# Designing a minibinder against a bacterial DNA methyltransferase

The target is a bacterial DNA methyltransferase, or possibly one domain of it. Enzymes of this family transfer methyl groups onto DNA.

The binder is a 90-residue helical minibinder. Its helices 3 and 4 lie across a mixed surface of the target: a greasy patch on a helix, a strand-and-loop region with a proline at its edge, and charged residues scattered around both. All structures and binding outcomes described here were computed, and none has been measured in a laboratory.

Target sequence: MTKLYNLKRQKQTRRRLRRDRTKAEAILWSRLRNRQLGYKFRRQYGIGKYVVDFCCPSVKLVVELDGGIHNSPEQAIKDRRRQKFLEDLGLRVKRYLNKDVASNLDDVLKDLFKVCKDLSVGEE

Starting binder sequence: MKEFIKKATYIVKLIAEIYKKAKKNGDEELKKAAEKAINKLIDYIAKKLGDKELAKLLKRIFFKRADEVDPDEIESMFKAVLELAILEKQ

The predicted pose of the binder on its target:
């Protein structure tokens, strides 16, 4: 009884998190597409064995959407390995919380624009 | 360009195999030969693509990771970097 109830609650939490991630991706893409920040982004872009949420090749930036801090030790190792792989390729990885994309979009866009601008100047 | 990337990254994989074996076996002469070969290949790739900064990145990747990961992964990393470098110019 208790174990089954806990599994059901975990399943409901995972479904909500997936829905929030999909929504946040659509929201952010609606403002990144068509060079709206002055930079060309690609969505769901393959880099080696990974698929990243967004990539801006001209400034070597990867953008990842994150659901929160509820990671197991195993997931934390996988996240660190993914991060190291991308950084070893000369890519900067910027993470935003799904909640911030949904509720603080203007702040996310201002920060993202600043990151892109700083990376462009650094290439000079 | 697709054919160039395929051929170049395959050669990178072969050099990575030799380099990894040479380091494991303590074969300093073979190790130095592999290092010379990869530096020459990377410089050729960077010249072909007209991108001086590309050579620095590719050398950093090879010498940082070549004996930590399988040669297939080095091939994949080089392919990803070269494909991104081409997209950067578009």

In the starting model, binder residues L57, I61, M77 and V81 gathered around target L89, with M77 also reaching target F85. Binder K64 and R65 formed salt bridges with target D88, although target K84, which carries the same charge as they do, was close by. Near the end of helix 4, binder L84 sat against target Y45, P57 and L91. Binder L87 covered target R42, Y45 and P57, and binder E88 paired with target K60 while lying near the like-charged target E123.

Each round below changed one or two binder residues and was compared with the reference, meaning the best design so far.

## The end of helix 4 and the start of helix 3

The first round combined L87->M + E88->Q, two neighbors near the end of helix 4. The pair was predicted to be neutral, so the starting design remained the reference. M87 kept the contacts with target R42 and P57 but lost Y45. Q88 gave up the salt bridge with target K60, yet still touched K60, P57 and S58, and its side chain hydrogen-bonded to the backbone of S58. L84 also lost its contact with P57. Gains and losses may simply have offset each other.

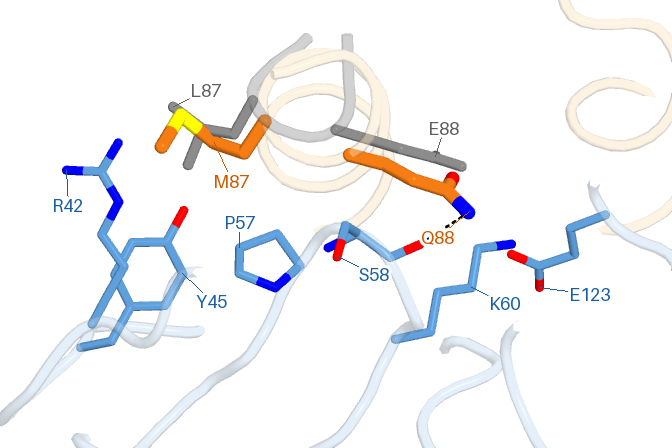
Binder mutations L87->M + E88->Q, with old side chains in gray, new ones in orange and target residues R42, Y45, P57, S58, K60 and E123 in blue. Only one of the repeated predictions is pictured each time, with dashes for its possible hydrogen bonds; the description keeps to bonds found in a majority of the models.

The next round paired E53->K, at the start of helix 3, with L87->A. This design was a better predicted binder than the reference, and both mutations were carried forward. E53 had made no lasting contact with the target. K53 lay against target E124 and its side chain hydrogen-bonded to that residue's backbone. A87 was left touching only P57, without L87's contacts to R42 and Y45, and L84 again lost P57. A positive side chain plausibly suits the acidic stretch at target E123 and E124, but the round cannot show which mutation mattered more.

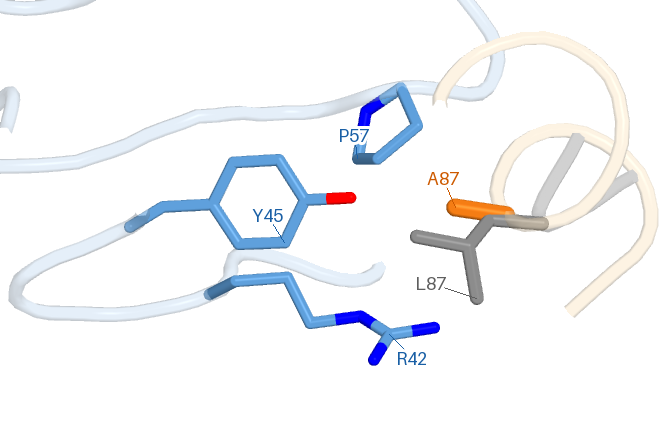
Binder mutation L87->A beside target residues R42, Y45 and P57.

## The helix 3 and helix 4 face over K84, D88 and L89

K64->H + M77->V came next, one mutation on each of the two helices facing this patch. The combination was predicted to be strongly damaging, and the reference stayed as it was. In the reference, K64 sat near the like-charged target K84, while M77 covered target F85 and L89. The model of the variant was too uncertain to read new contacts from it. Valine is smaller than methionine and may cover the greasy patch less well, but the two mutations were not separated.

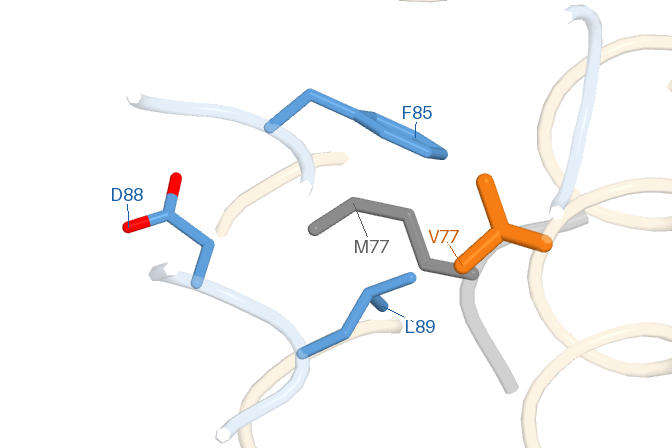
Binder mutation M77->V near target residues F85, D88 and L89.

A single mutation followed on helix 3, R65->N. It came out behind the reference in the prediction and was not kept. R65 had formed a salt bridge with target D88 while tolerating K84 nearby. N65 made only slight contact with D88. Asparagine is shorter and uncharged, so losing the attraction to D88 is a likely reason, and here no second mutation clouds the comparison.

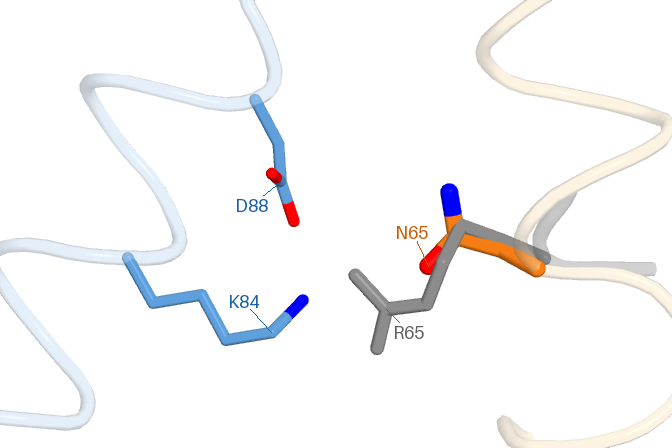
Binder mutation R65->N near target residues K84 and D88.

## Position 87 and the end of helix 2

Round five tested V81->I + A87->Y, both on helix 4. The pair was a much poorer predicted binder, and the reference did not change. V81 had rested against target L89, and A87 against P57. No trustworthy arrangement of the variant emerged, so its contacts cannot be described. Tyrosine is far bulkier than alanine and may not fit beside P57, though the added bulk of I81 could also have contributed.

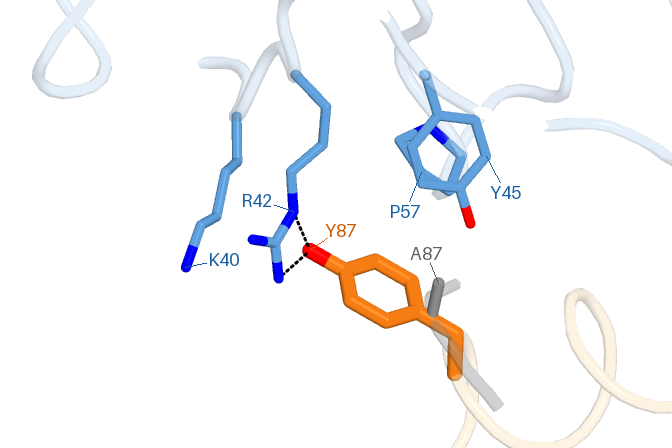
Binder mutation A87->Y near target residues K40, R42, Y45 and P57.

L49->F was then tried alone, near the end of helix 2. It was predicted to be advantageous, and F49 joined the reference. Neither L49 nor F49 had a lasting contact with the target, so the interface does not explain the gain. Any benefit would have to be indirect, perhaps through the binder's own shape or stability.

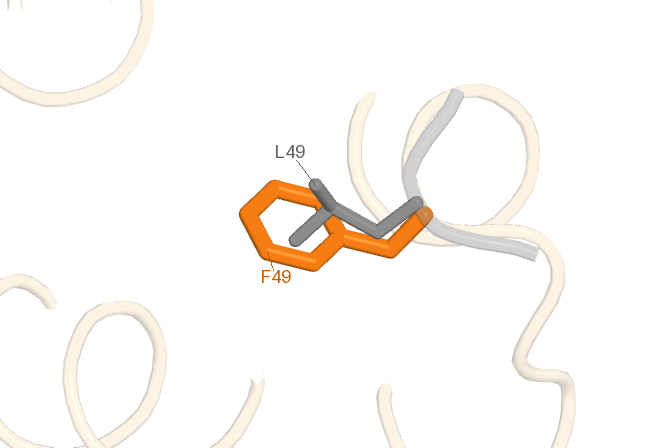
Binder mutation L49->F, with no target residue close enough to be drawn.

## The binder's last residues and its supporting helices

A87->T + Q90->R changed the end of helix 4 and the loop residue that closes the chain. Together they were expected to hurt binding badly, and neither was kept. T87 still touched target P57, as A87 had. The visible change was at position 90: Q90 had hydrogen-bonded to target R35 through its backbone and also to target R42, whereas R90 held no lasting contact. Placing a positive arginine near two target arginines may be unfavorable, but T87 was not tested separately.

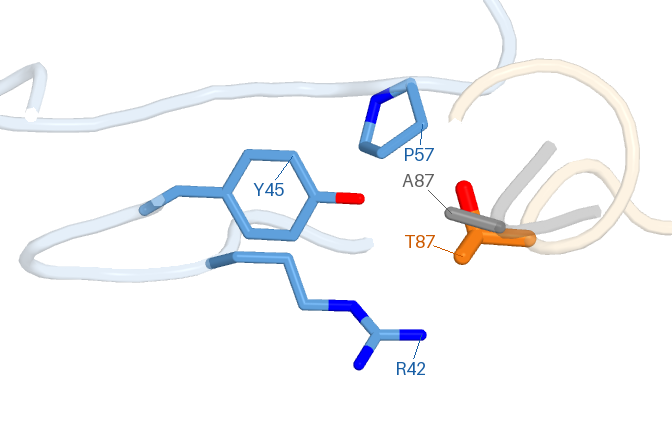
Binder mutation A87->T beside target residues R42, Y45 and P57.

The next mutation, L30->G, lay on helix 2. It was predicted to be tolerated, with no real difference from the reference, which was left unchanged. Neither side chain had a steady contact with the target, which fits the flat result.

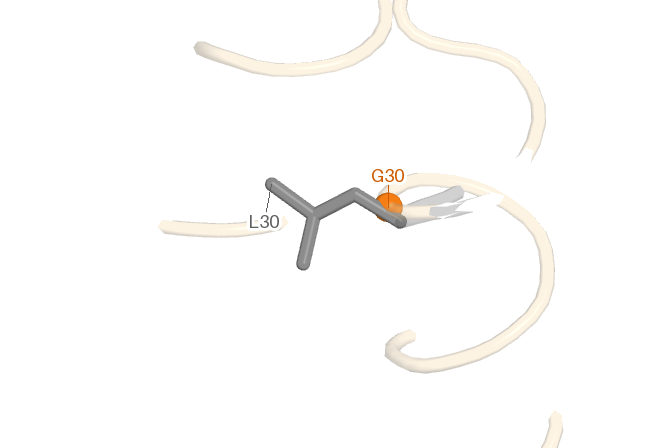
Binder mutation L30->G, with no target residue close enough to be drawn.

E73->V + A87->G brought together the early part of helix 4 and its end. The design ranked far behind the reference in the prediction, and the reference stood. E73 had only grazed target F85, and A87 had sat against P57. The variant's pose was too unclear to show what replaced them. Glycine lacks even alanine's small side chain and tends to loosen helices, which may have contributed, but V73 changed at the same time.

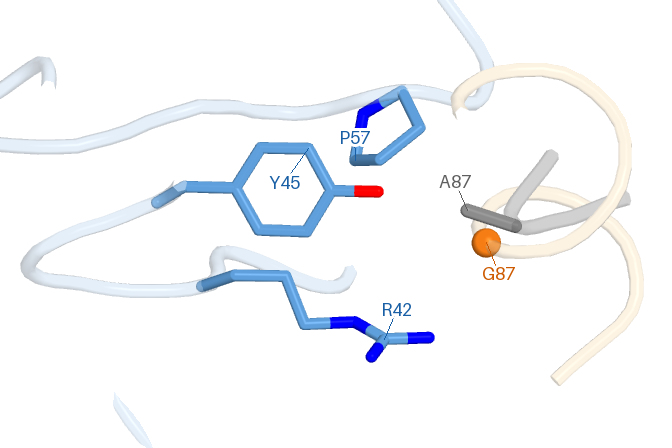
Binder mutation A87->G near target residues R42, Y45 and P57.

Y10->E, on helix 1, was the following round. It was predicted to be neutral, and Y10 stayed. Position 10 made no lasting contact with the target before or after, so even this large change in chemistry left the interface untouched.

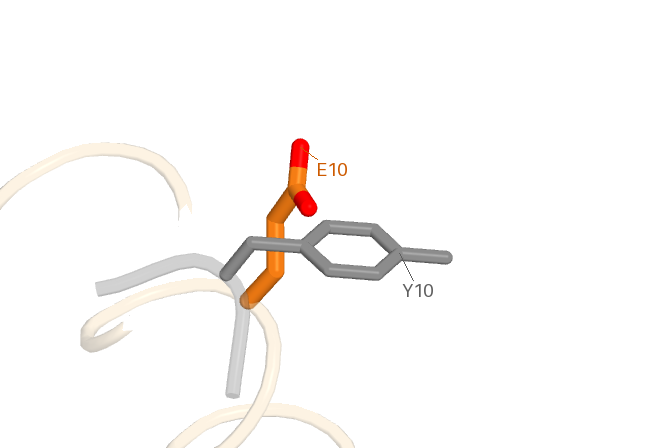
Binder mutation Y10->E, with no target residue close enough to be drawn.

A46->G, on helix 2, gave much the same picture. The variant and the reference were level in the prediction, and A46 was retained. This position also lacks steady target contact with either residue, so there was no interaction at the interface to lose.

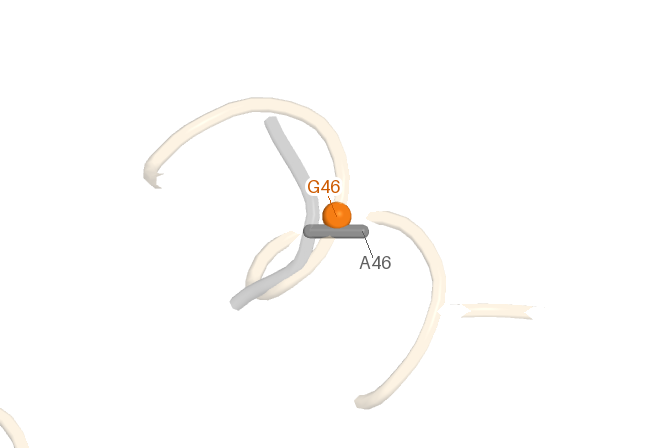
Binder mutation A46->G, with no target residue close enough to be drawn.

## Position 84 and the contacts around it

L84->N + A87->S placed two polar residues on the target-facing side of helix 4. The pair was predicted to be severely deleterious and was dropped. In the reference, L84 lay against target Y45, I47 and L91, and A87 against P57. The variant had no reliable pose. Polar asparagine is a poor match for a surface containing isoleucine and leucine, which may explain much of the loss, although S87 could share the blame.

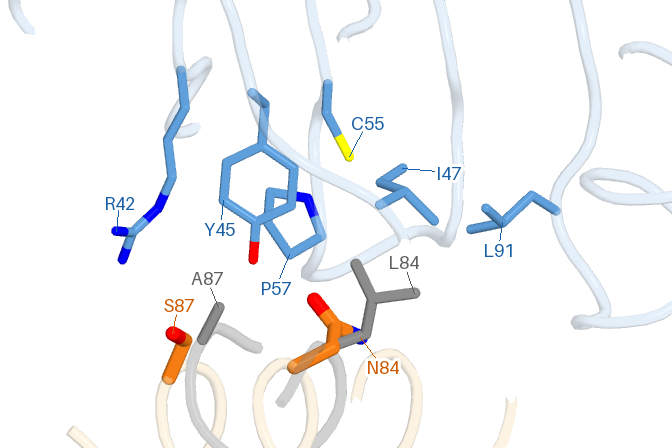
Binder mutations L84->N + A87->S near target residues R42, Y45, I47, C55, P57 and L91.

K53->Y + A87->I then changed the start of helix 3 and the end of helix 4. This was a far poorer predicted binder, so K53 and A87 remained. K53's side chain had hydrogen-bonded to the backbone of target E123, while Y53 only brushed E124. I87 actually gained contacts, touching R42 and Y45 as well as P57, but Q90 lost its hydrogen bond to R42. Replacing a positive side chain with a neutral one near acidic residues is a plausible cost. The wider contact made by I87 evidently did not make up for whatever was lost.

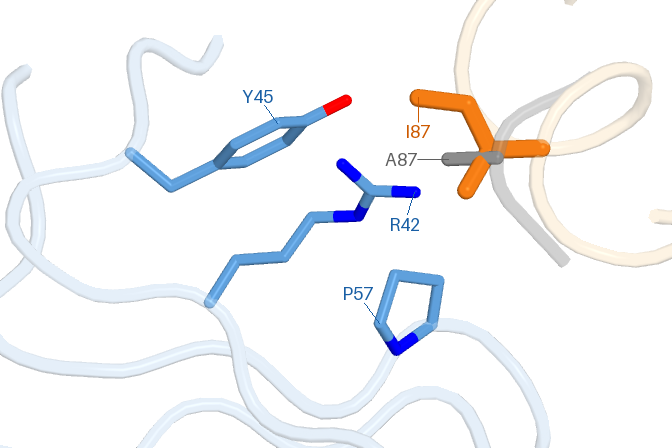
Binder mutation A87->I beside target residues R42, Y45 and P57.

In L57->I + A87->E, one mutation faced the greasy patch and the other the proline edge. The combination was expected to hurt strongly, and the reference was kept. L57 had sat firmly against target L89, but I57 made only slight contact with L89 and K60. E87 stayed against P57 and gained a salt bridge with target R42. That new charge pairing did not rescue the design. The weakened grip on L89 may be part of the reason, though the round does not isolate it.

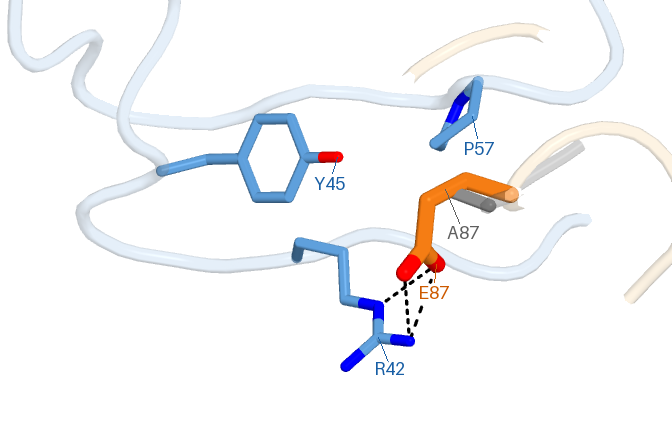
Binder mutation A87->E beside target residues R42, Y45 and P57.

## Position 88 and its neighbors on helix 4

E88->N was tested by itself. It was predicted to be damaging, to a moderate degree, and E88 stayed. N88 kept E88's contacts with target P57 and S58 but lost the salt bridge with K60. Q90 also lost its hydrogen bond to target R42. The missing salt bridge is probably not the whole story, because E88->Q had given it up in the first round without a net penalty. The loss at Q90 may therefore have mattered too.

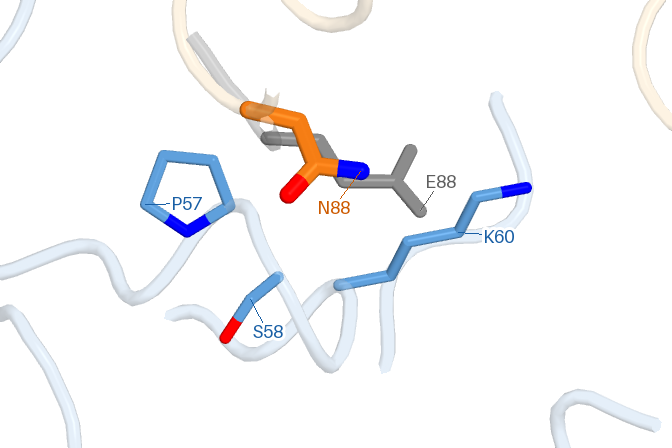
Binder mutation E88->N near target residues P57, S58 and K60.

E73->R + L84->K put two positive residues on helix 4. The pair was predicted to be highly deleterious, and neither entered the reference. E73 had barely met target F85, while L84 had covered Y45, I47 and L91. No dependable pose was available for the variant. A charged lysine is unlikely to replace leucine well against I47 and L91, but R73 leaves some doubt about the cause.

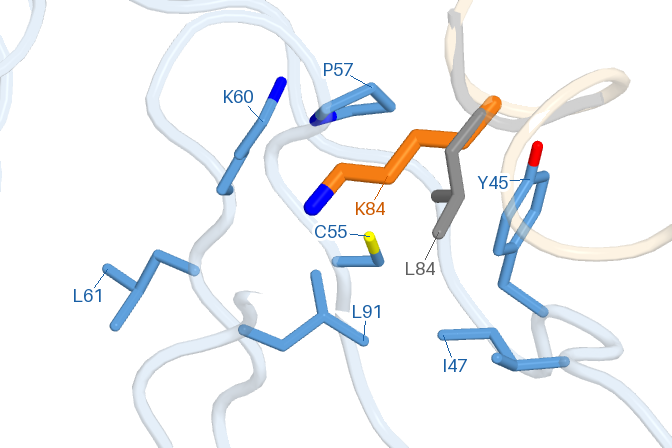
Binder mutation L84->K, laid onto the earlier design's pose, near target residues Y45, I47, C55, P57, K60, L61 and L91.

S76->D + E88->A was another helix 4 pair. It came out ahead in the prediction, and both mutations were carried forward. S76 had only skimmed target G48 and K49, and D76 made no steady contact. A88 gave up S58 and the salt bridge with K60 but still rested against P57. Elsewhere, K53's side chain gained a hydrogen bond to the backbone of target G122. Alanine's small, nonpolar side chain may suit the proline surface, but the gain belongs to the pair and cannot be divided between them.

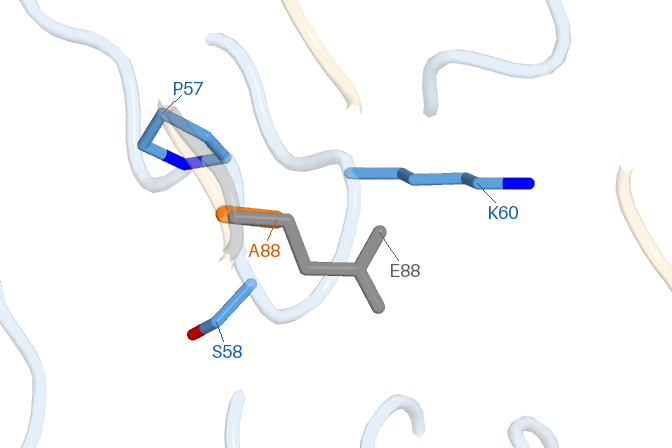
Binder mutation E88->A near target residues P57, S58 and K60.

## Helix 1 again, and the outer side of helix 4

Y10->E was repeated, this time in the updated reference. It was again predicted to be tolerated, with no meaningful change, and Y10 was kept. As before, neither residue had a lasting contact with the target, so the altered background did not make this position matter.

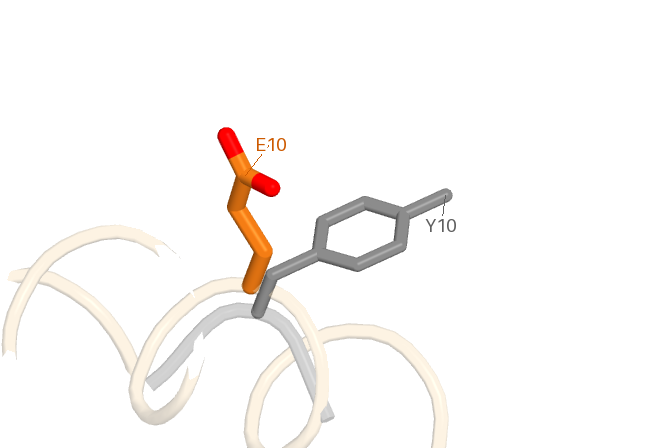
Binder mutation Y10->E in the updated reference, with no target residue close enough to be drawn.

K89->R swapped one positive residue for another near the end of helix 4. The outcome was neutral, and K89 remained. Neither side chain held a steady target contact, and the charge was preserved, so little change would be expected.

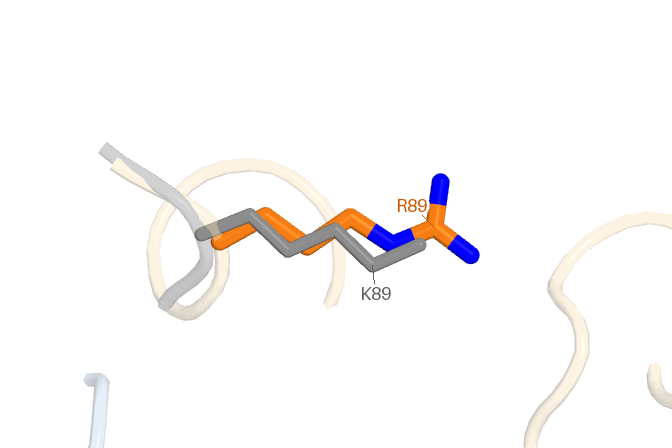
Binder mutation K89->R, with no target residue close enough to be drawn.

## The final design

The best design overall was the one that emerged from S76->D + E88->A. It carries five mutations relative to the start: L49->F, E53->K, S76->D, L87->A and E88->A. It is a far better predicted binder than the starting design, and its modeled interface is confident.

Final binder sequence: MKEFIKKATYIVKLIAEIYKKAKKNGDEELKKAAEKAINKLIDYIAKKFGDKKLAKLLKRIFFKRADEVDPDEIEDMFKAVLELAIAAKQ

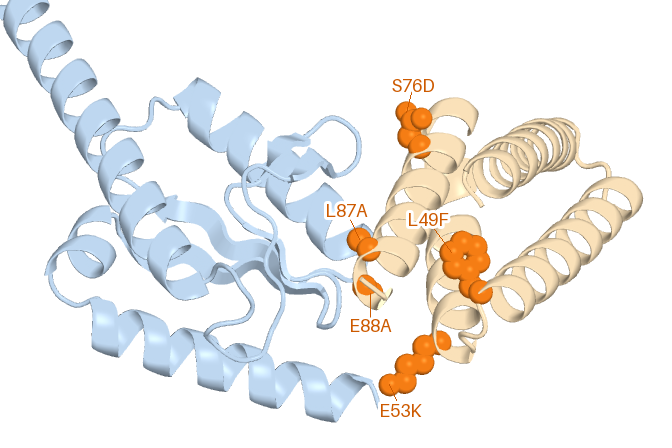
The whole final complex, with the target in pale blue, the binder in pale orange and the side chains that differ from the start shown as orange spheres.

## What this target wants from a binder

The predictions favor a greasy core around target L89, built from binder L57, I61, M77 and V81. I61 was never varied, and the changes at the other three were tested only in pairs, so the exact preference at each position remains uncertain. Leucine at 84 serves the neighboring surface at target I47 and L91. Both polar or charged replacements there came with large predicted losses, again alongside second mutations.

Charge matters at particular points. R65 is the clearest case: replacing it alone with asparagine was predicted to hurt, which supports keeping a positive side chain opposite target D88. K53 suits the acidic stretch around E123 and E124, where its side chain can also hydrogen-bond to the target's backbone. Q90 is worth keeping for its links to R35 and R42, and a positive residue there looks risky.

Beside target P57, the predictions favor small, nonpolar side chains. Alanine at 87 appeared in the improved designs, while tyrosine, threonine, glycine, serine, isoleucine and glutamate all appeared in much poorer ones. Each had a partner mutation, so this is a strong pattern rather than proof. At 88, alanine did well alongside D76, whereas asparagine alone did not. Extra contacts or a new salt bridge at this edge did not guarantee a better prediction.

Away from the target, positions 10, 30, 46 and 89 tolerated the changes tried. Position 49 is the reminder that distance does not make a residue irrelevant: phenylalanine there was predicted to help, for reasons the contacts do not reveal.